# Nanobody substitutions against a Desulfallaceae phage protein

Target, a phage protein from Desulfallaceae (possibly a single domain): MAVVTLDRERNFQVTGETIERINDKYGSLEIAVQELKKLNIHAFITVVWALLAEDDPDLTFEGVARLLYARPDIMKQVDEAIVQAFSETNIVEE

Starting nanobody, numbered sequentially along the chain: QVQLQESGGGLVQPGGSLRLSCAASGTIFILLYMGWYRQAPGKERELVASIYLFAGTDYAESVEGRFTISRDNVKNTLYLQMNSLKPEDTAMYYCRDYLTNSWGQGTQVTVSS

In silico complex, binder last:
Amino acid sequence: MAVVTLDRERNFQVTGETIERINDKYGSLEIAVQELKKLNIHAFITVVWALLAEDDPDLTFEGVARLLYARPDIMKQVDEAIVQAFSETNIVEE
Amino acid sequence: QVQLQESGGGLVQPGGSLRLSCAASGTIFILLYMGWYRQAPGKERELVASIYLFAGTDYAESVEGRFTISRDNVKNTLYLQMNSLKPEDTAMYYCRDYLTNSWGQGTQVTVSS
């Protein structure tokens, strides 16, 4: 679990809902990661939104976009939290 | 498991250029958050450059303006373009994957007249 302070402390974590949200938008985690590598902002917002599913199930894609726009200074911590959240799961191993 | 293989090191004169490569494999998350480090004899390993997911790139002050980190997601390769090389850049250079905390075995860069 990784924490980033946006409007409040937000917990980034991979859950079943995280995977479901990513699959619904992109078909698979692999496809979403390939879009992240292309610096696709929609993919970035989707992944953050999915990682916040347990933290706030009612937060929308647009809500996440607004939180990120409000804090451009925090982008390194957001990138680190994404990587940390996935590193704490078996998903990164093959 | 992640595997990292550096290449592109060598002997070069001051003012010269080299491009280091780090071939990466083993997970779909490779190249998302990576860095280059270097270690000169008798010194601690130090960060040279990092490339983030969306936050761009960061450089050690000593190399800023001379070195450029980049990645090629088609080739699964991380690069370090080193221009205007100085003798103090002489070191073993390592790539690192932050997600798995994995390191390559390194490639030697020697800057000497």

All structures and outcomes here came from computation, and no affinity was measured.

## Leu53Phe

Leu53Phe in CDR2 decreased predicted affinity relative to the starting design, the initial baseline. Leucine had packed against target Leu36, Phe44, Asp79 and Ile82. Phenylalanine kept the backbone hydrogen bond to Asp79 but lost Leu36 and Phe44, suggesting that a rigid ring fitted this hydrophobic patch less well.

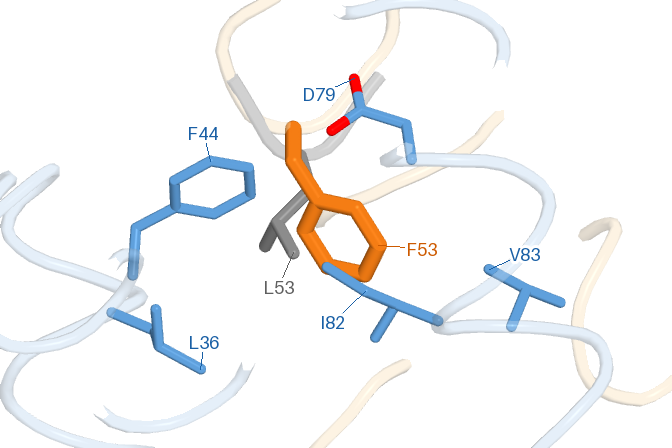
Leu53Phe near target Leu36, Phe44, Asp79 and Ile82, with the old side chain gray, the new one orange and target residues blue. Each close-up shows one of several predicted models, with close polar atoms joined by dashes; the discussion ignores those that don't recur across predictions.

## Leu32Pro and Leu99Phe

With Leu32Pro in CDR1 and Leu99Phe in CDR3, predicted affinity fell. The binder's Leu32 had contacted target Val33 and Lys37, while its Leu99 lay against target Val83, Ser87 and Val92. No reliable pose emerged, so backbone restriction by proline and crowding by phenylalanine remained only possibilities.

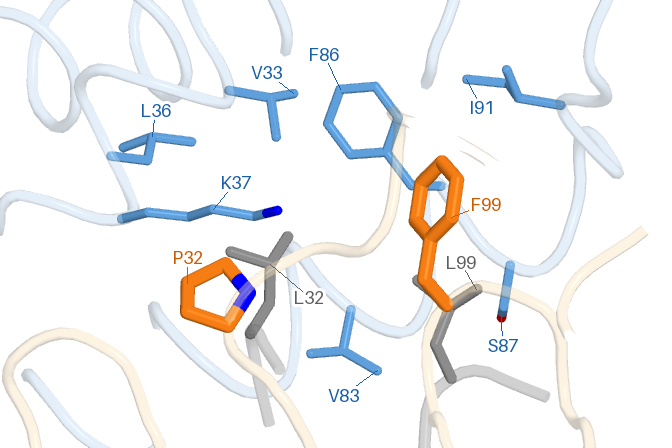
Leu32Pro and Leu99Phe with target Val33, Lys37, Val83 and Ser87.

## Leu53Lys and Ala55Thr

The variant combining Leu53Lys and Ala55Thr scored far below the baseline and could not be placed confidently. Lysine may have brought an unfavorable charge to the hydrophobic patch. Threonine may also have been too bulky where alanine had packed against target Met75 and Lys76.

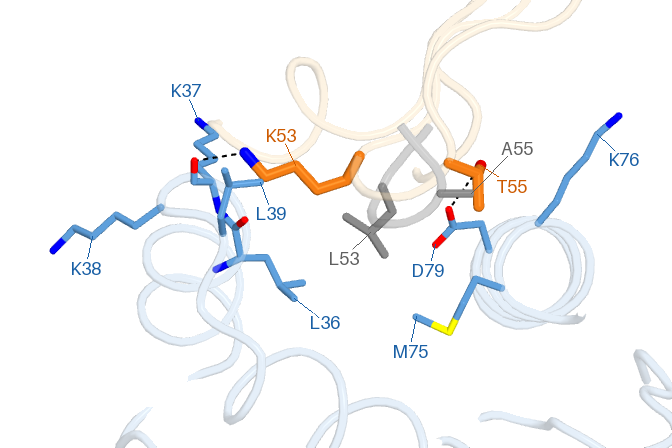
Leu53Lys and Ala55Thr near target Leu36, Met75, Lys76 and Asp79.

## Phe54Leu

Phe54Leu in CDR2 increased predicted affinity and became the baseline. Phenylalanine had reached target Leu39, Asn40, Ile41 and Phe44, whereas leucine packed against Phe44 and Met75, keeping the backbone hydrogen bond to Asp79. The binder's Tyr33 also switched its hydrogen bond from target Glu80 to Asp79 and gained contact with Ile82. The smaller side chain may have let the loops settle more snugly.

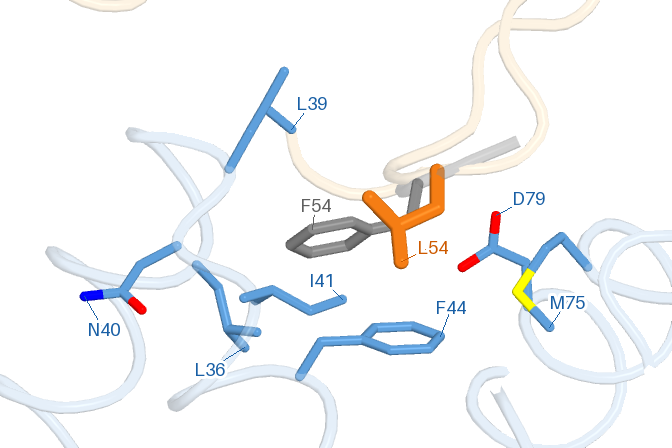
Phe54Leu among target Leu39, Ile41, Phe44, Met75 and Asp79.

## Phe29Met

Predicted affinity fell with Phe29Met in CDR1. The ring had spanned target Leu29, Val33, Ile91 and Val92, but methionine retained only Val33. The backbone hydrogen bond from binder Ile28 to target Lys37 also disappeared. A slender, flexible chain apparently could not cover this broad nonpolar surface.

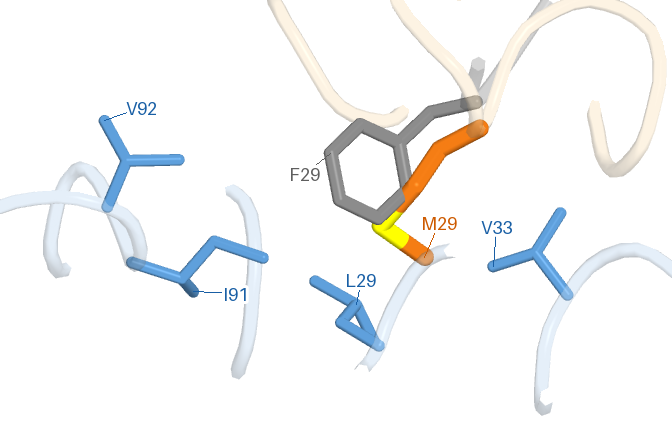
Phe29Met beside target Leu29, Val33, Ile91 and Val92.

## Phe29Val and Tyr33Phe

Together, Phe29Val and Tyr33Phe decreased predicted affinity sharply and left the pose uncertain. Valine was probably too short to replace the ring, while phenylalanine lacked the hydroxyl that had bonded to target Asp79. Either loss could have been responsible.

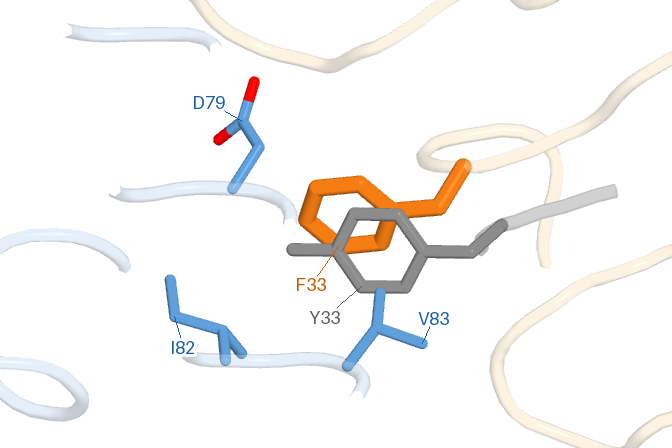
Tyr33Phe with target Asp79, Ile82 and Val83.

## Tyr33Trp

Tyr33Trp in CDR1 scored far below the baseline. Tyrosine had hydrogen-bonded to target Asp79 and packed against Ile82 and Val83. Tryptophan can also donate a hydrogen bond, but its larger ring may not have fitted these surroundings. No dependable pose was available to check this.

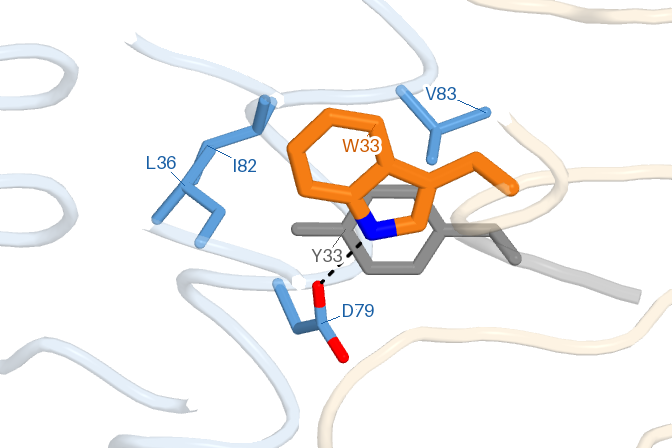
Tyr33Trp near target Leu36, Asp79, Ile82 and Val83.

## Ile30Trp and Leu32Ile

Predicted affinity fell steeply with Ile30Trp and Leu32Ile in CDR1. The backbone of binder Ile30 had hydrogen-bonded to target Lys37, whereas tryptophan made no consistent contact. Isoleucine at position 32 kept Lys37 and added target Val33 and Leu36. The lost bond may have mattered, but the contacts did not explain so large a fall.

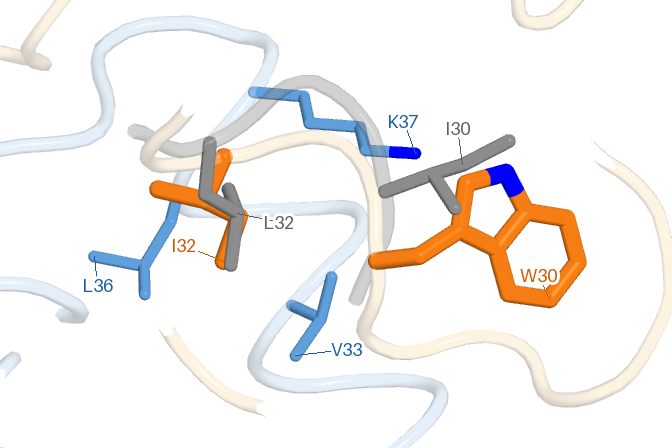
Ile30Trp and Leu32Ile beside target Val33, Leu36 and Lys37.

## Ile28Glu and Tyr98His

Ile28Glu with Tyr98His produced a large decrease in predicted affinity and no trustworthy pose. The binder's Ile28 had packed against target Glu30 and Val33, so glutamate may have introduced repulsion while sacrificing nonpolar contact. Its Tyr98 had only grazed target Val83, but could have supported CDR3.

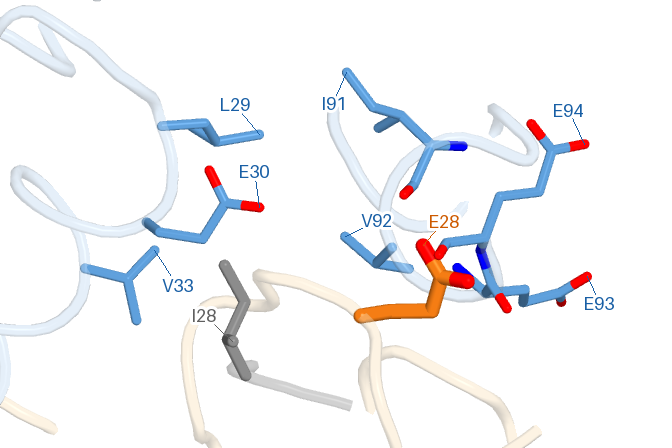
Ile28Glu, overlaid on the earlier design's pose, near target Glu30, Val33, Glu93 and Glu94.

## Tyr52Phe and Tyr98Ile

The variant carrying Tyr52Phe and Tyr98Ile scored below the baseline. Phenylalanine packed against target Lys76 and Asp79 as tyrosine had, and binder position 98 still only brushed target Val83. These unchanged contacts left the decrease unexplained.

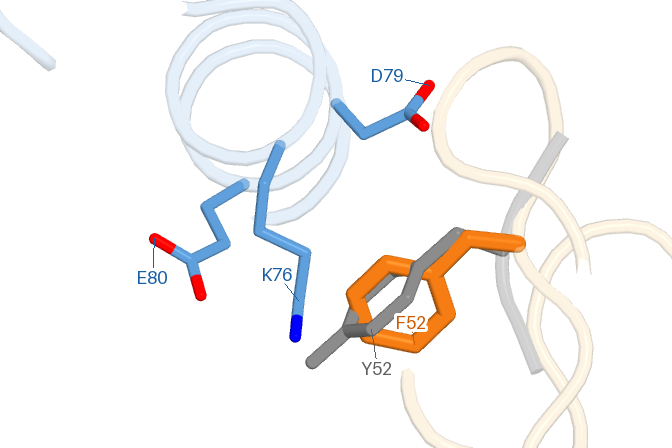
Tyr52Phe with target Lys76, Asp79 and Glu80.

## Tyr33Arg and Leu54Phe

Tyr33Arg with Leu54Phe left predicted affinity essentially unchanged, and the baseline stayed. Arginine formed a salt bridge with target Glu80 and kept Val83, giving up Asp79 and Ile82. The binder's Phe54 regained its original contacts. Since phenylalanine had earlier scored below leucine, arginine may have offset that cost.

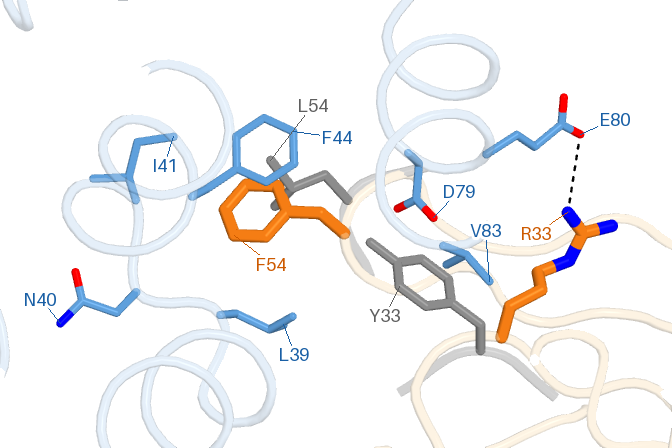
Tyr33Arg and Leu54Phe with target Ile41, Phe44, Asp79, Glu80 and Val83.

## Tyr33Trp and Leu99Val

Predicted affinity rose with Tyr33Trp and Leu99Val, and both were carried forward. Tryptophan preserved the hydrogen bond to target Asp79 and the packing against Ile82 and Val83. Valine kept target Val83 and Val92 and added Phe86, which binder Phe29 now also reached, although binder Ile30 and Asn73 lost their hydrogen bonds to target Lys37.

Tryptophan alone had scored far below the same baseline, so its effect depended on position 99. The shorter valine may have made room for it, though valine was never tested separately.

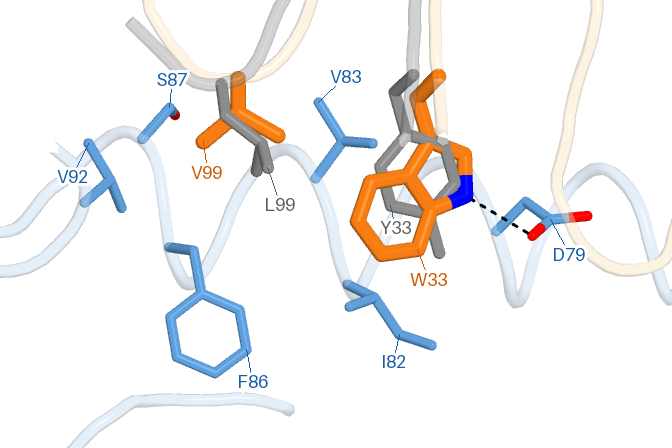
Tyr33Trp and Leu99Val against target Asp79, Ile82, Val83, Phe86 and Val92.

## Ile30Ser and Ala55Ser

Ile30Ser and Ala55Ser increased predicted affinity further, giving a new baseline. Where isoleucine had only skimmed target Lys37, binder Ser30 hydrogen-bonded to it through both backbone and side chain. The binder's Ser55 kept alanine's contacts and added a side-chain hydrogen bond to target Asp79. The bond from framework Asn73 to the target Lys37 backbone also returned. Small hydroxyl groups seemed to suit these charged partners, though neither serine could be credited individually.

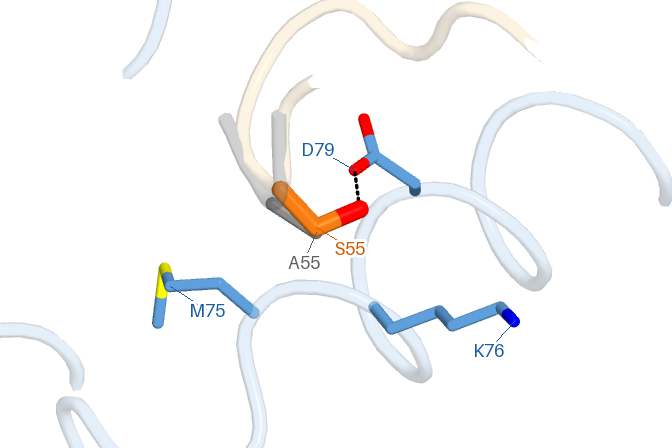
Ala55Ser beside target Met75, Lys76 and Asp79.

## Tyr52Lys and Tyr98Leu

Tyr52Lys with Tyr98Leu scored far below the baseline. Lysine formed a salt bridge with target Glu80 but lost tyrosine's packing against Lys76, and position 98 remained marginal. The binder's Leu53 lost its backbone hydrogen bond to target Asp79, and its Phe29 and Val99 each lost some packing. The salt bridge apparently could not compensate for this wider loosening.

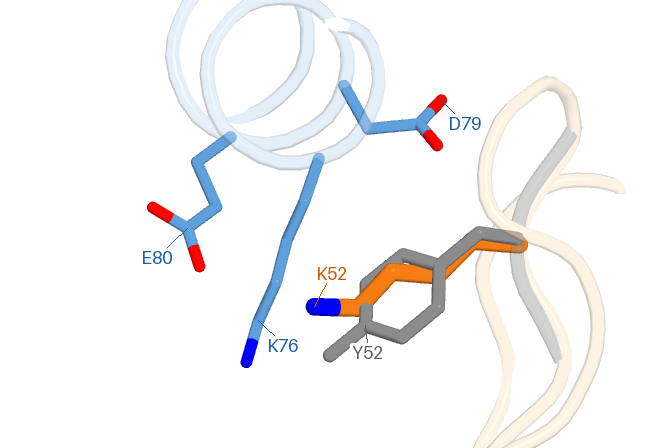
Tyr52Lys near target Lys76, Asp79 and Glu80.

## Tyr52Asn

Tyr52Asn alone caused a steep fall in predicted affinity, with no convincing pose. The short, polar side chain probably could not replace the ring's packing against target Lys76 and Asp79, consistent with the earlier loss when lysine occupied this position.

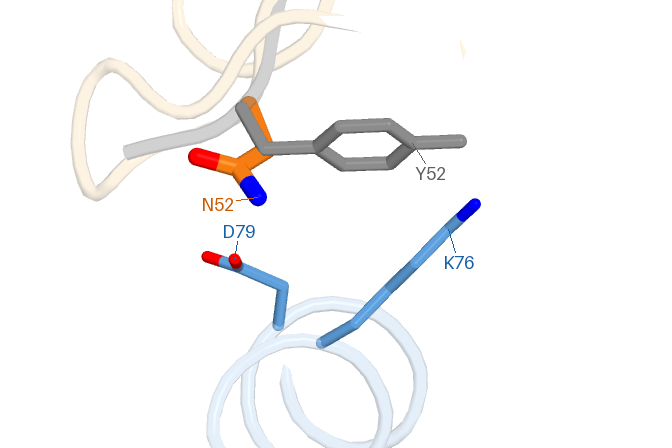
Tyr52Asn, overlaid on the earlier design's pose, with target Lys76 and Asp79.

## Leu53Ile and Leu54Tyr

Leu53Ile with Leu54Tyr scored about level with the baseline and was not retained. Isoleucine kept target Leu36 and added Phe44, while tyrosine gained Ile41 and lost packing against Asp79. Both backbone hydrogen bonds to target Asp79 survived, which may explain the tolerance.

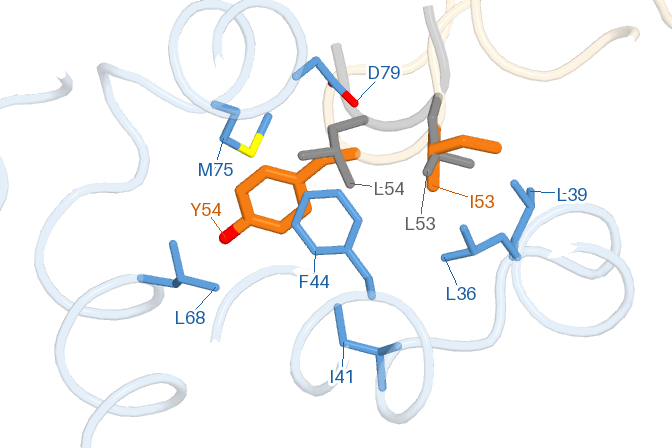
Leu53Ile and Leu54Tyr among target Leu36, Ile41, Phe44, Met75 and Asp79.

## Leu54Ile

Predicted affinity held steady with Leu54Ile, so leucine stayed. Isoleucine lost packing against target Val78 and Asp79 but kept Phe44, Met75 and the backbone hydrogen bond, suggesting that these were the more important contacts.

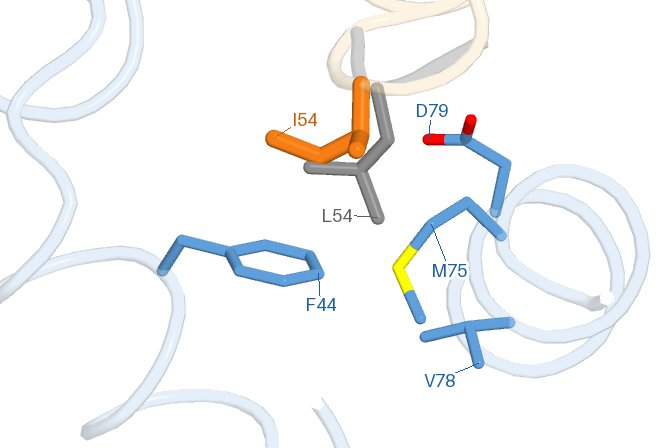
Leu54Ile with target Phe44, Met75, Val78 and Asp79.

## Trp33Phe and Val99Ala

Trp33Phe and Val99Ala decreased predicted affinity greatly, and the pose became unreliable. Phenylalanine could not donate tryptophan's hydrogen bond to target Asp79, and alanine offered less surface to target Val83, Phe86 and Val92. Their separate effects were unresolved.

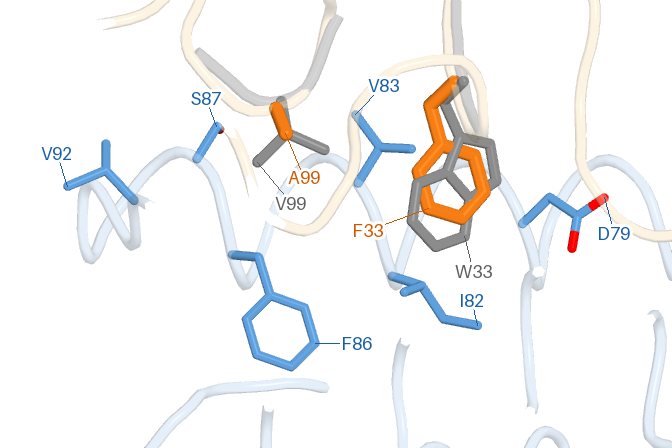
Trp33Phe and Val99Ala near target Asp79, Val83, Phe86 and Val92.

## The final design

The best design carried Ile30Ser, Tyr33Trp, Phe54Leu, Ala55Ser and Leu99Val. It scored far above the start, with a confidently predicted interface.

Final sequence: QVQLQESGGGLVQPGGSLRLSCAASGTIFSLLWMGWYRQAPGKERELVASIYLLSGTDYAESVEGRFTISRDNVKNTLYLQMNSLKPEDTAMYYCRDYVTNSWGQGTQVTVSS

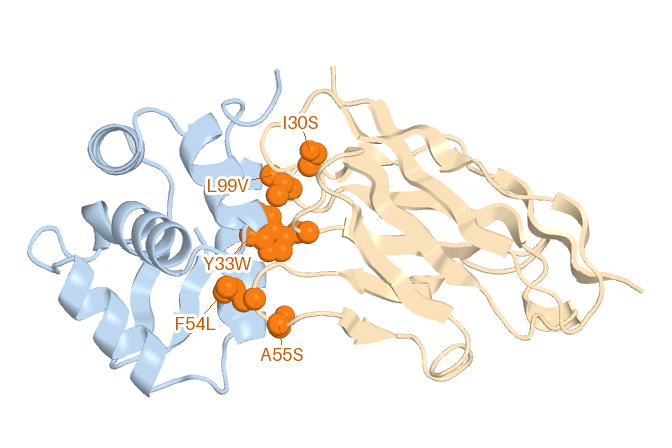
The final complex, with the target pale blue, the binder pale orange and side chains differing from the start as orange spheres.

## What the target favored

The predictions favored surrounding target Asp79 with hydrogen bonds, from the backbone of binder positions 53 to 55 and the side chains of Trp33 and Ser55. The binder's Ser30 and Asn73 held target Lys37, and its Asp58 paired with target Lys76.

Around these polar anchors, the predictions favored closely fitted packing. In the binder, that meant phenylalanine at 29 against target Leu29, Val33, Phe86 and Val92, tyrosine at 52 against target Lys76, and aliphatic side chains at 53 and 54 against target Leu36, Phe44 and Met75. Position 54 was comparatively tolerant. Tryptophan at 33 was favored with valine at 99, but not with leucine.

The single substitutions to avoid were methionine at 29, asparagine at 52 and phenylalanine at 53. Paired variants argued less firmly against glutamate at 28, tryptophan at 30, proline at 32, phenylalanine at 33, and lysine at 52 or 53. Every variant that replaced binder Tyr98 also scored below its baseline, so the predictions favored keeping it despite its slight contact.